Q: The target is autophagy-related protein 101 from Agaricomycetes: MANAYHTITIDLTLDRSTTKDVLHGVLHSILFHRLFGTIKPTTFEVLDVTLPGVVDPEMERLVKDKVDGFWRGVDNGRRRGQIVVTFSQKVEKKSWFTVGEELVPWEQWVINVDIRQRNDNDFHTFQASLANTLTKALQTMITHTSSERGRSAVPLITNATGISPFPIDIAVN

The starting minibinder is: MSDLEEYLEKLFEKYMKAFDDGDEDEEIDPIPSEEELDEFYDKIEEMIKNEDESDEKLFQRQILLQAIFVLVLLAINKRRRRR

A: All structures and binding effects discussed here are computed, not measured.

Q: Is binding impaired by mutating the binder's phenylalanine 12 to tyrosine and glutamine 66 to methionine?

A: Phe12 rests on target Ser146, while Gln66 hydrogen-bonds to the target backbone at Phe32 and Leu35. Yes, predicted binding is impaired. Tyr12 only grazes Ser146, and Met66 meets target Phe32 and Ile39 without those bonds. Either mutation could be responsible.

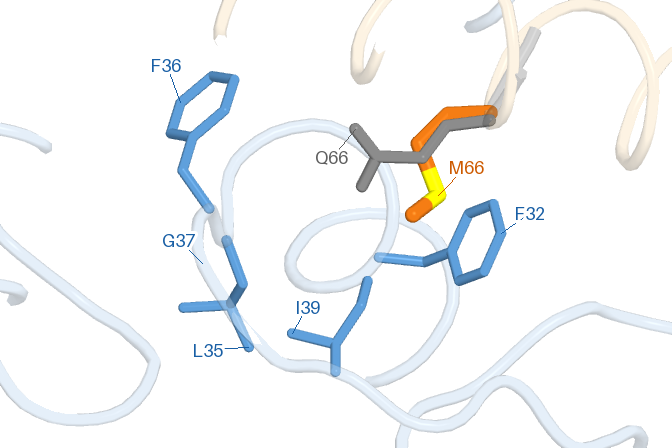
Glutamine 66 to methionine near target Phe32, Leu35 and Ile39, with the old side chain gray, the new orange and target residues blue. Here and below, any dashes link polar atoms that lie close in one sampled model; only those that persist from model to model count as bonds in the text.

Q: Could valine 70 to isoleucine with arginine 81 to glutamate boost binding?

A: Val70 sits among target Phe32, His33, Leu138 and Ile142; Arg81 bonds to target Ala128's backbone and touches Ala131 and Asn132. No, the pair is predicted to reduce binding. Ile70 adds target Pro52, but Glu81 hardly reaches Asn132, and binder Arg80 loses its salt bridge to target Asp48. Those losses may outweigh the extra packing.

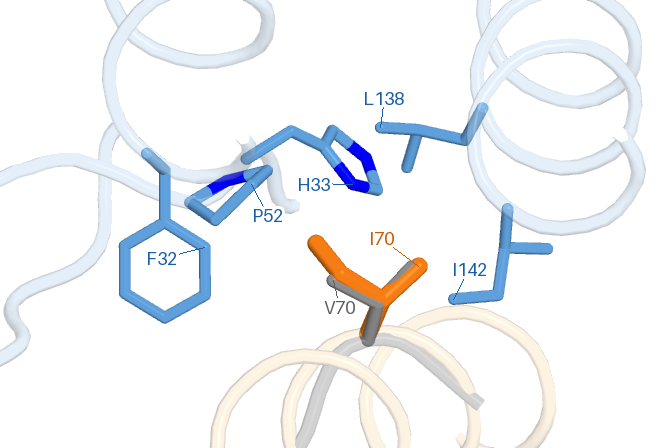
Valine 70 to isoleucine among target Phe32, Pro52 and Ile142.

Q: Do glutamate 34 to proline and glutamate 45 to glutamine weaken or strengthen binding?

A: Binder Glu34 lies near target Glu45, while the binder's own Glu45 has no steady partner. Predicted binding strengthens, making this the best design so far. Pro34 makes no lasting contact, and Gln45 touches target Thr38 and bonds to Ile39's backbone. Relieved charge repulsion, the new bond or both may help.

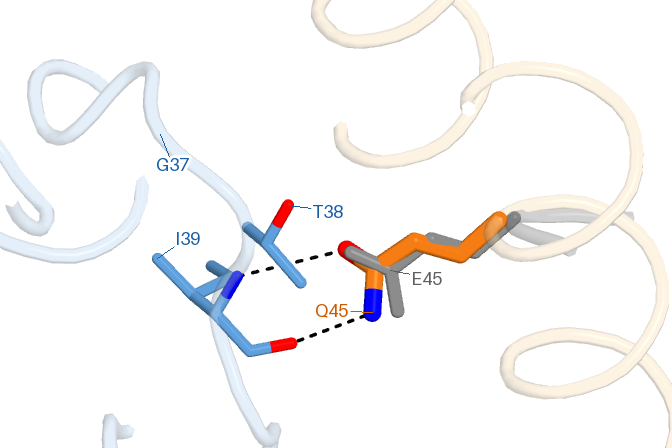
Glutamate 45 to glutamine beside target Thr38 and Ile39.

Q: Is that design impaired by leucine 73 to isoleucine and asparagine 77 to glutamine?

A: Leu73 covers target Thr43, Thr50 and Pro52; Asn77 lies against target Val49 and Thr50, bonding to the latter's backbone. Yes, modelled binding suffers. Gln77 bonds to the backbone of target Asp48 and Thr50, but Ile73 loses Thr43, suggesting a poorer fit against these strands.

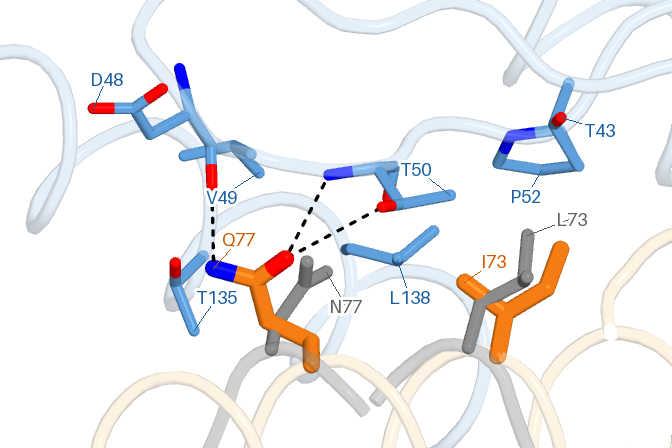
Leucine 73 to isoleucine and asparagine 77 to glutamine near target Thr43 and Thr50.

Q: Could asparagine 77 to valine alone boost binding?

A: This trial isolates the residue bonded to target Thr50's backbone. No, it is expected to reduce binding. Val77 still touches Val49 and Thr50, but its side chain cannot hydrogen-bond, which probably explains the loss.

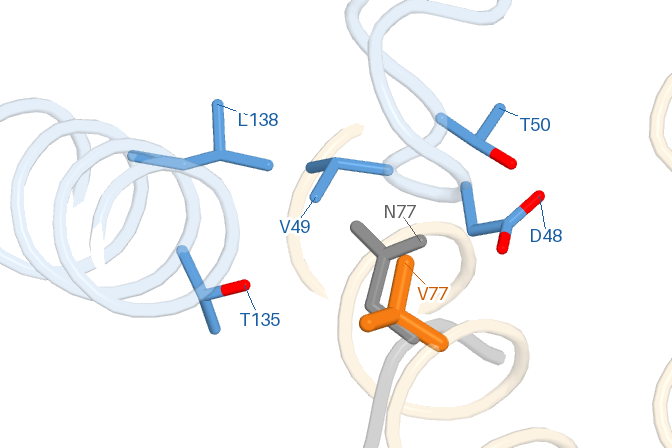
Asparagine 77 to valine beside target Val49 and Thr50.

Q: Does glutamine 45 to arginine weaken or strengthen binding?

A: Gln45 contacts target Thr38 and Ile39's backbone. Predicted binding is about level, so glutamine stays. Arg45 gives up Thr38 but keeps the backbone bond, perhaps the more useful contact.

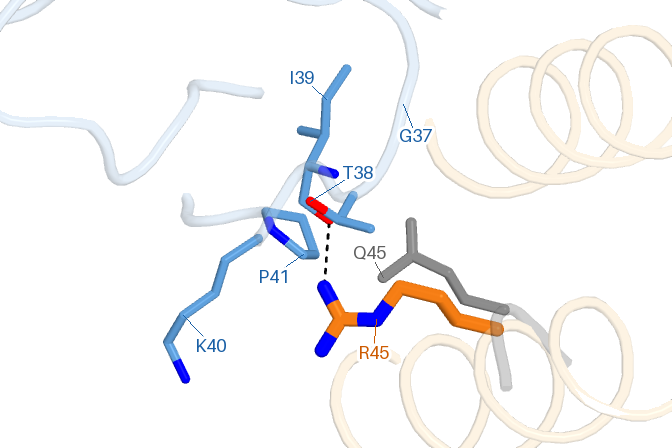
Glutamine 45 to arginine near target Thr38, Ile39 and Lys40.

Q: Is binding impaired by asparagine 77 to leucine with arginine 80 to serine?

A: Both original residues bond to target Thr50, and Arg80 also pairs with target Glu45 and bonds to Asp48's backbone. Yes, predicted binding is severely impaired. The binder cannot be placed reliably, so its new contacts are unknown. Dismantling this polar network is a plausible cause.

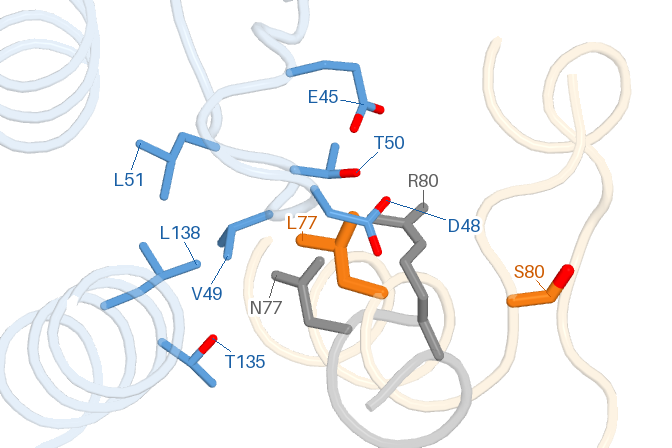
Asparagine 77 to leucine and arginine 80 to serine, overlaid on the earlier pose near target Glu45, Asp48 and Thr50.

Q: Could glutamate 56 to glutamine with glutamine 66 to isoleucine boost binding?

A: Glu56 has no steady partner; Gln66 touches target Phe32 and Ile39 and bonds to the backbone at Phe32 and Leu35. Yes, the pair is predicted to boost binding, and both mutations carry forward. Gln56 bonds to the target backbone at Val154, Pro155 and Ile157 and touches Leu156, while Ile66 nestles against target Phe32 and His33. An amide can donate hydrogen bonds that glutamate cannot, though either mutation may contribute.

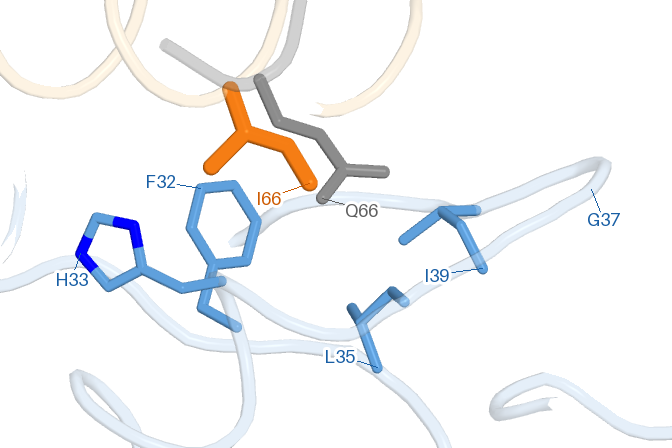
Glutamine 66 to isoleucine beside target Phe32 and His33.

Q: Do phenylalanine 12 to methionine and glutamine 62 to glutamate weaken or strengthen binding?

A: Phe12 meets target Ser146, and Gln62 meets target Phe36. Computed binding weakens. Met12 only brushes Ser146, Glu62 shifts to bond with target Gly37's backbone, and binder Asp55 loses target Phe36 and Ile157. Looser packing at either site could be the cause.

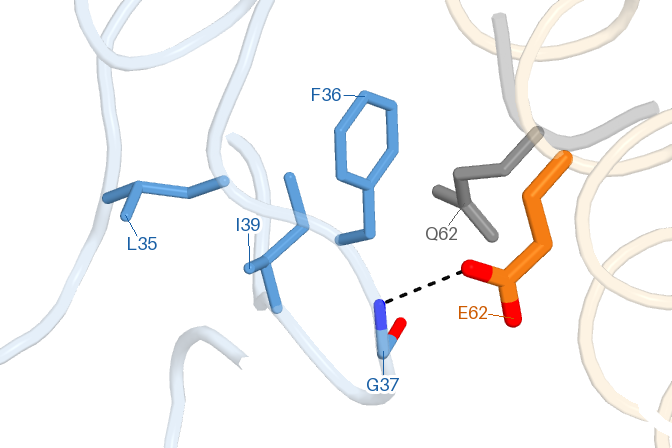
Glutamine 62 to glutamate near target Phe36 and Gly37.

Q: Is binding impaired by leucine 74 to alanine?

A: Leu74 lies against Thr135, Leu138 and Gln139 on a target helix. Yes, predicted binding falls sharply. Ala74 scarcely reaches Leu138, so its methyl group probably leaves a gap that leucine fills.

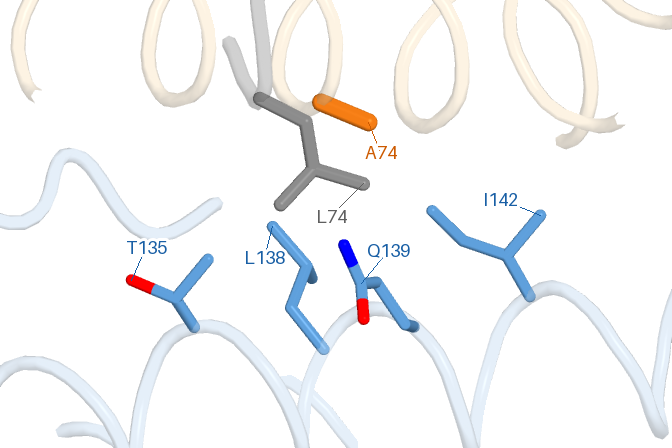
Leucine 74 to alanine facing target Thr135, Leu138 and Gln139.

Q: Could glutamine 56 to methionine boost binding?

A: Gln56 bonds to the target loop at Val154, Pro155 and Ile157. No, modelled binding drops. Met56 just skims target Leu156, which suggests that the amide's hydrogen bonds matter here.

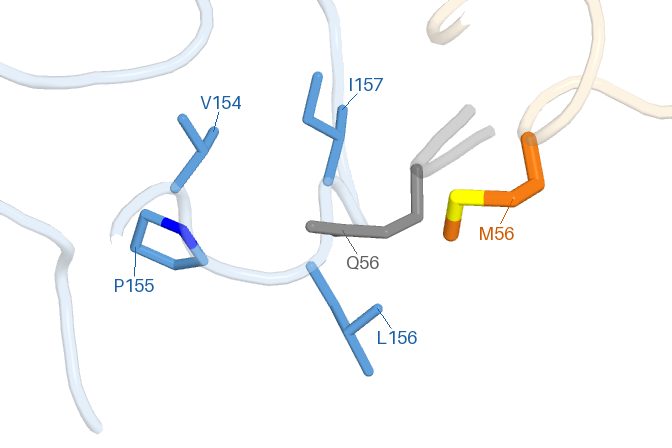
Glutamine 56 to methionine beside target Val154 through Ile157.

Q: Does phenylalanine 19 to tyrosine weaken or strengthen binding?

A: Phe19 leans on target Gln139. Modelled binding weakens. Tyr19 keeps that contact, and the small shifts elsewhere offer no clear explanation.

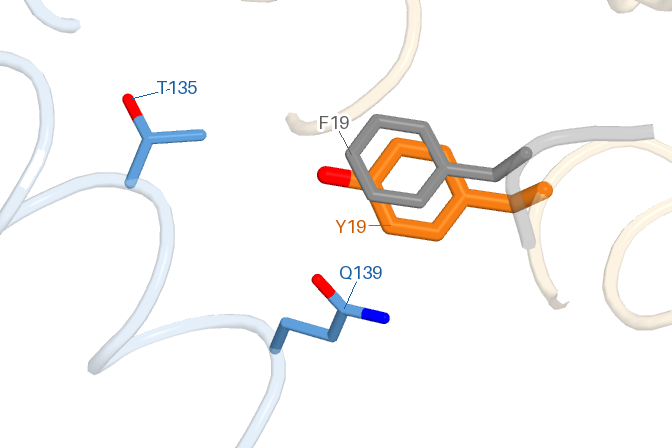
Phenylalanine 19 to tyrosine near target Thr135 and Gln139.

Q: Is binding impaired by glutamate 9 to alanine with phenylalanine 19 to methionine?

A: Glu9 forms a salt bridge with target Arg151, and Phe19 touches target Gln139. Yes, it is predicted to be impaired. Neither replacement holds a steady contact, so lost charge pairing, lost ring packing or both may be responsible.

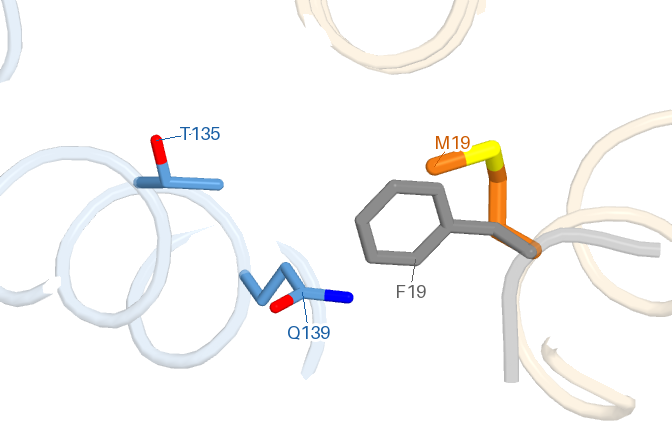
Phenylalanine 19 to methionine near target Thr135 and Gln139.

Q: Could glutamine 62 to arginine with phenylalanine 69 to aspartate boost binding?

A: Gln62 touches target Phe36, while Phe69 sits among target Phe32, Pro41 and Pro52. No, the pair is predicted to reduce binding greatly. No dependable bound arrangement emerges. Placing a charge on that hydrophobic patch is probably costly, although Arg62 may share the blame.

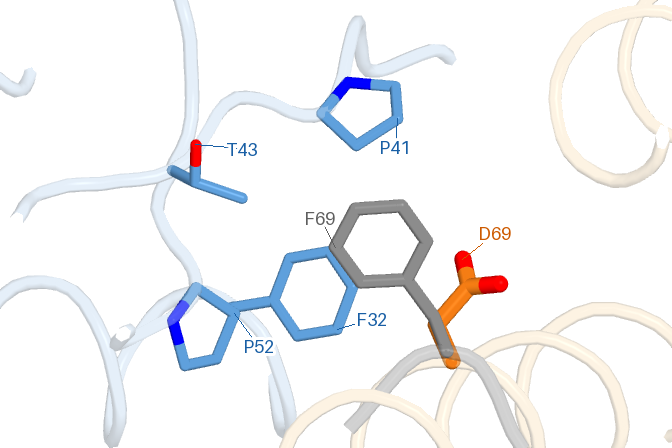
Phenylalanine 69 to aspartate with target Phe32, Pro41 and Pro52.

Q: Does tyrosine 41 to phenylalanine weaken or strengthen binding?

A: Binder Tyr41 rests on target Pro41. Predicted binding strengthens, giving a new best design so far. Phe41 keeps Pro41 and adds target Phe32 and Ile39, while binder Gln62 gains a bond to target Leu35's backbone. Without its hydroxyl, the ring presumably settles better among nonpolar neighbors.

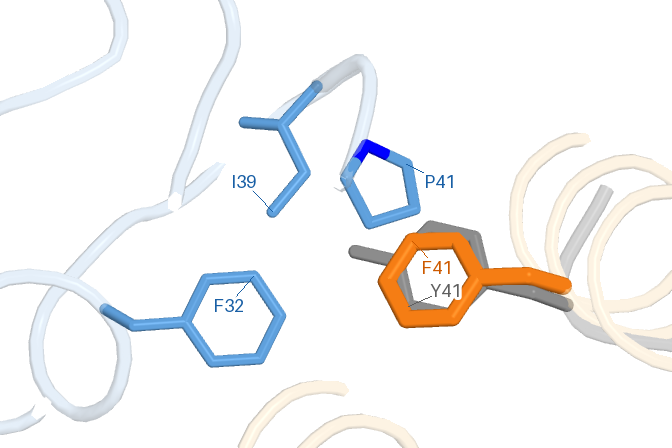
Tyrosine 41 to phenylalanine among target Phe32, Ile39 and Pro41.

Q: Is binding impaired by glutamate 9 to glutamine and phenylalanine 59 to tyrosine?

A: Glu9 pairs with target Arg151; Phe59 is surrounded by target Arg34, Phe36, Val154, Ile157, Pro165 and Phe166. No, predicted binding is roughly preserved, and neither mutation is kept. Gln9 hydrogen-bonds to Arg151, and Tyr59 retains much of the packing while bonding to target His33's backbone. These bonds may offset what is lost.

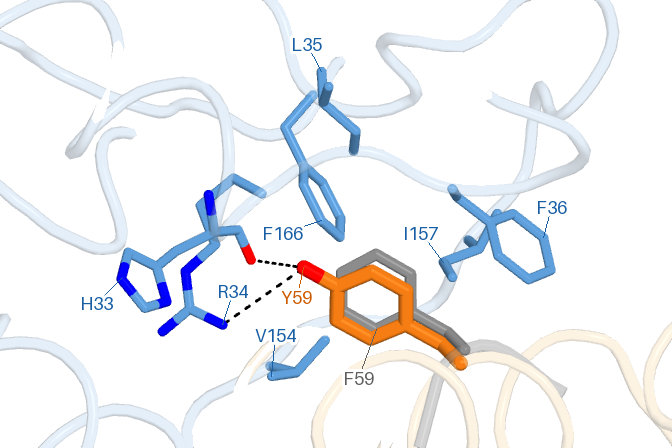
Phenylalanine 59 to tyrosine among target His33, Phe36, Ile157 and Phe166.

Q: Could aspartate 42 to glutamate with valine 70 to serine boost binding?

A: Asp42 has no steady partner here; Val70 touches target Phe32, Pro52, Leu138 and Ile142. No, computed binding stays about level, so the best design so far stands. Glu42 remains unengaged, while Ser70 keeps Ile142 and hydrogen-bonds to target His33, possibly compensating for reduced packing.

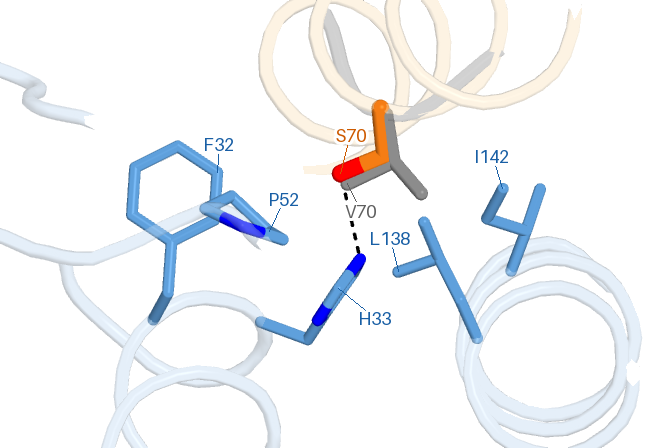
Valine 70 to serine near target His33 and Ile142.

Q: Which design is best overall?

A: It combines glutamate 34 to proline, tyrosine 41 to phenylalanine, glutamates 45 and 56 to glutamine, and glutamine 66 to isoleucine. It is predicted to bind far better than the start, and its sequence is: MSDLEEYLEKLFEKYMKAFDDGDEDEEIDPIPSPEELDEFFDKIQEMIKNEDESDQKLFQRQILLIAIFVLVLLAINKRRRRR

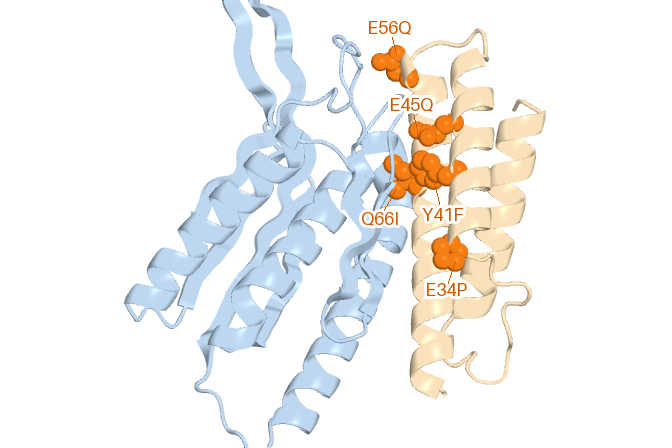
The final complex, with the target pale blue, the binder pale orange and the mutated side chains as orange spheres.

Q: What does this target want from a binder?

A: The predictions favor a hydrophobic center, with binder Phe41, Ile66 and Phe69 around target Phe32, binder Leu73 on the strands, and binder Leu74 against target Leu138. Binder Phe59 fills a neighboring pocket by target Phe36. In paired mutations, tyrosine at 59 and serine at 70 are tolerated, each finding a hydrogen bond.

Around that center, they favor side chains that donate hydrogen bonds to the target backbone: binder Gln45 to Ile39, Gln56 to Ile157, Asn77 to Thr50 and Arg80 to Asp48. Binder Arg80 and Glu9 also complement the charges of target Glu45 and Arg151.

Single mutations argue against shrinking Leu74, making positions 56 or 77 nonpolar, or having a ring hydroxyl at 19 or 41. Paired mutations suggest, less certainly, keeping Phe12 and avoiding acidic residues at binder positions 34, 62, 69 and 81.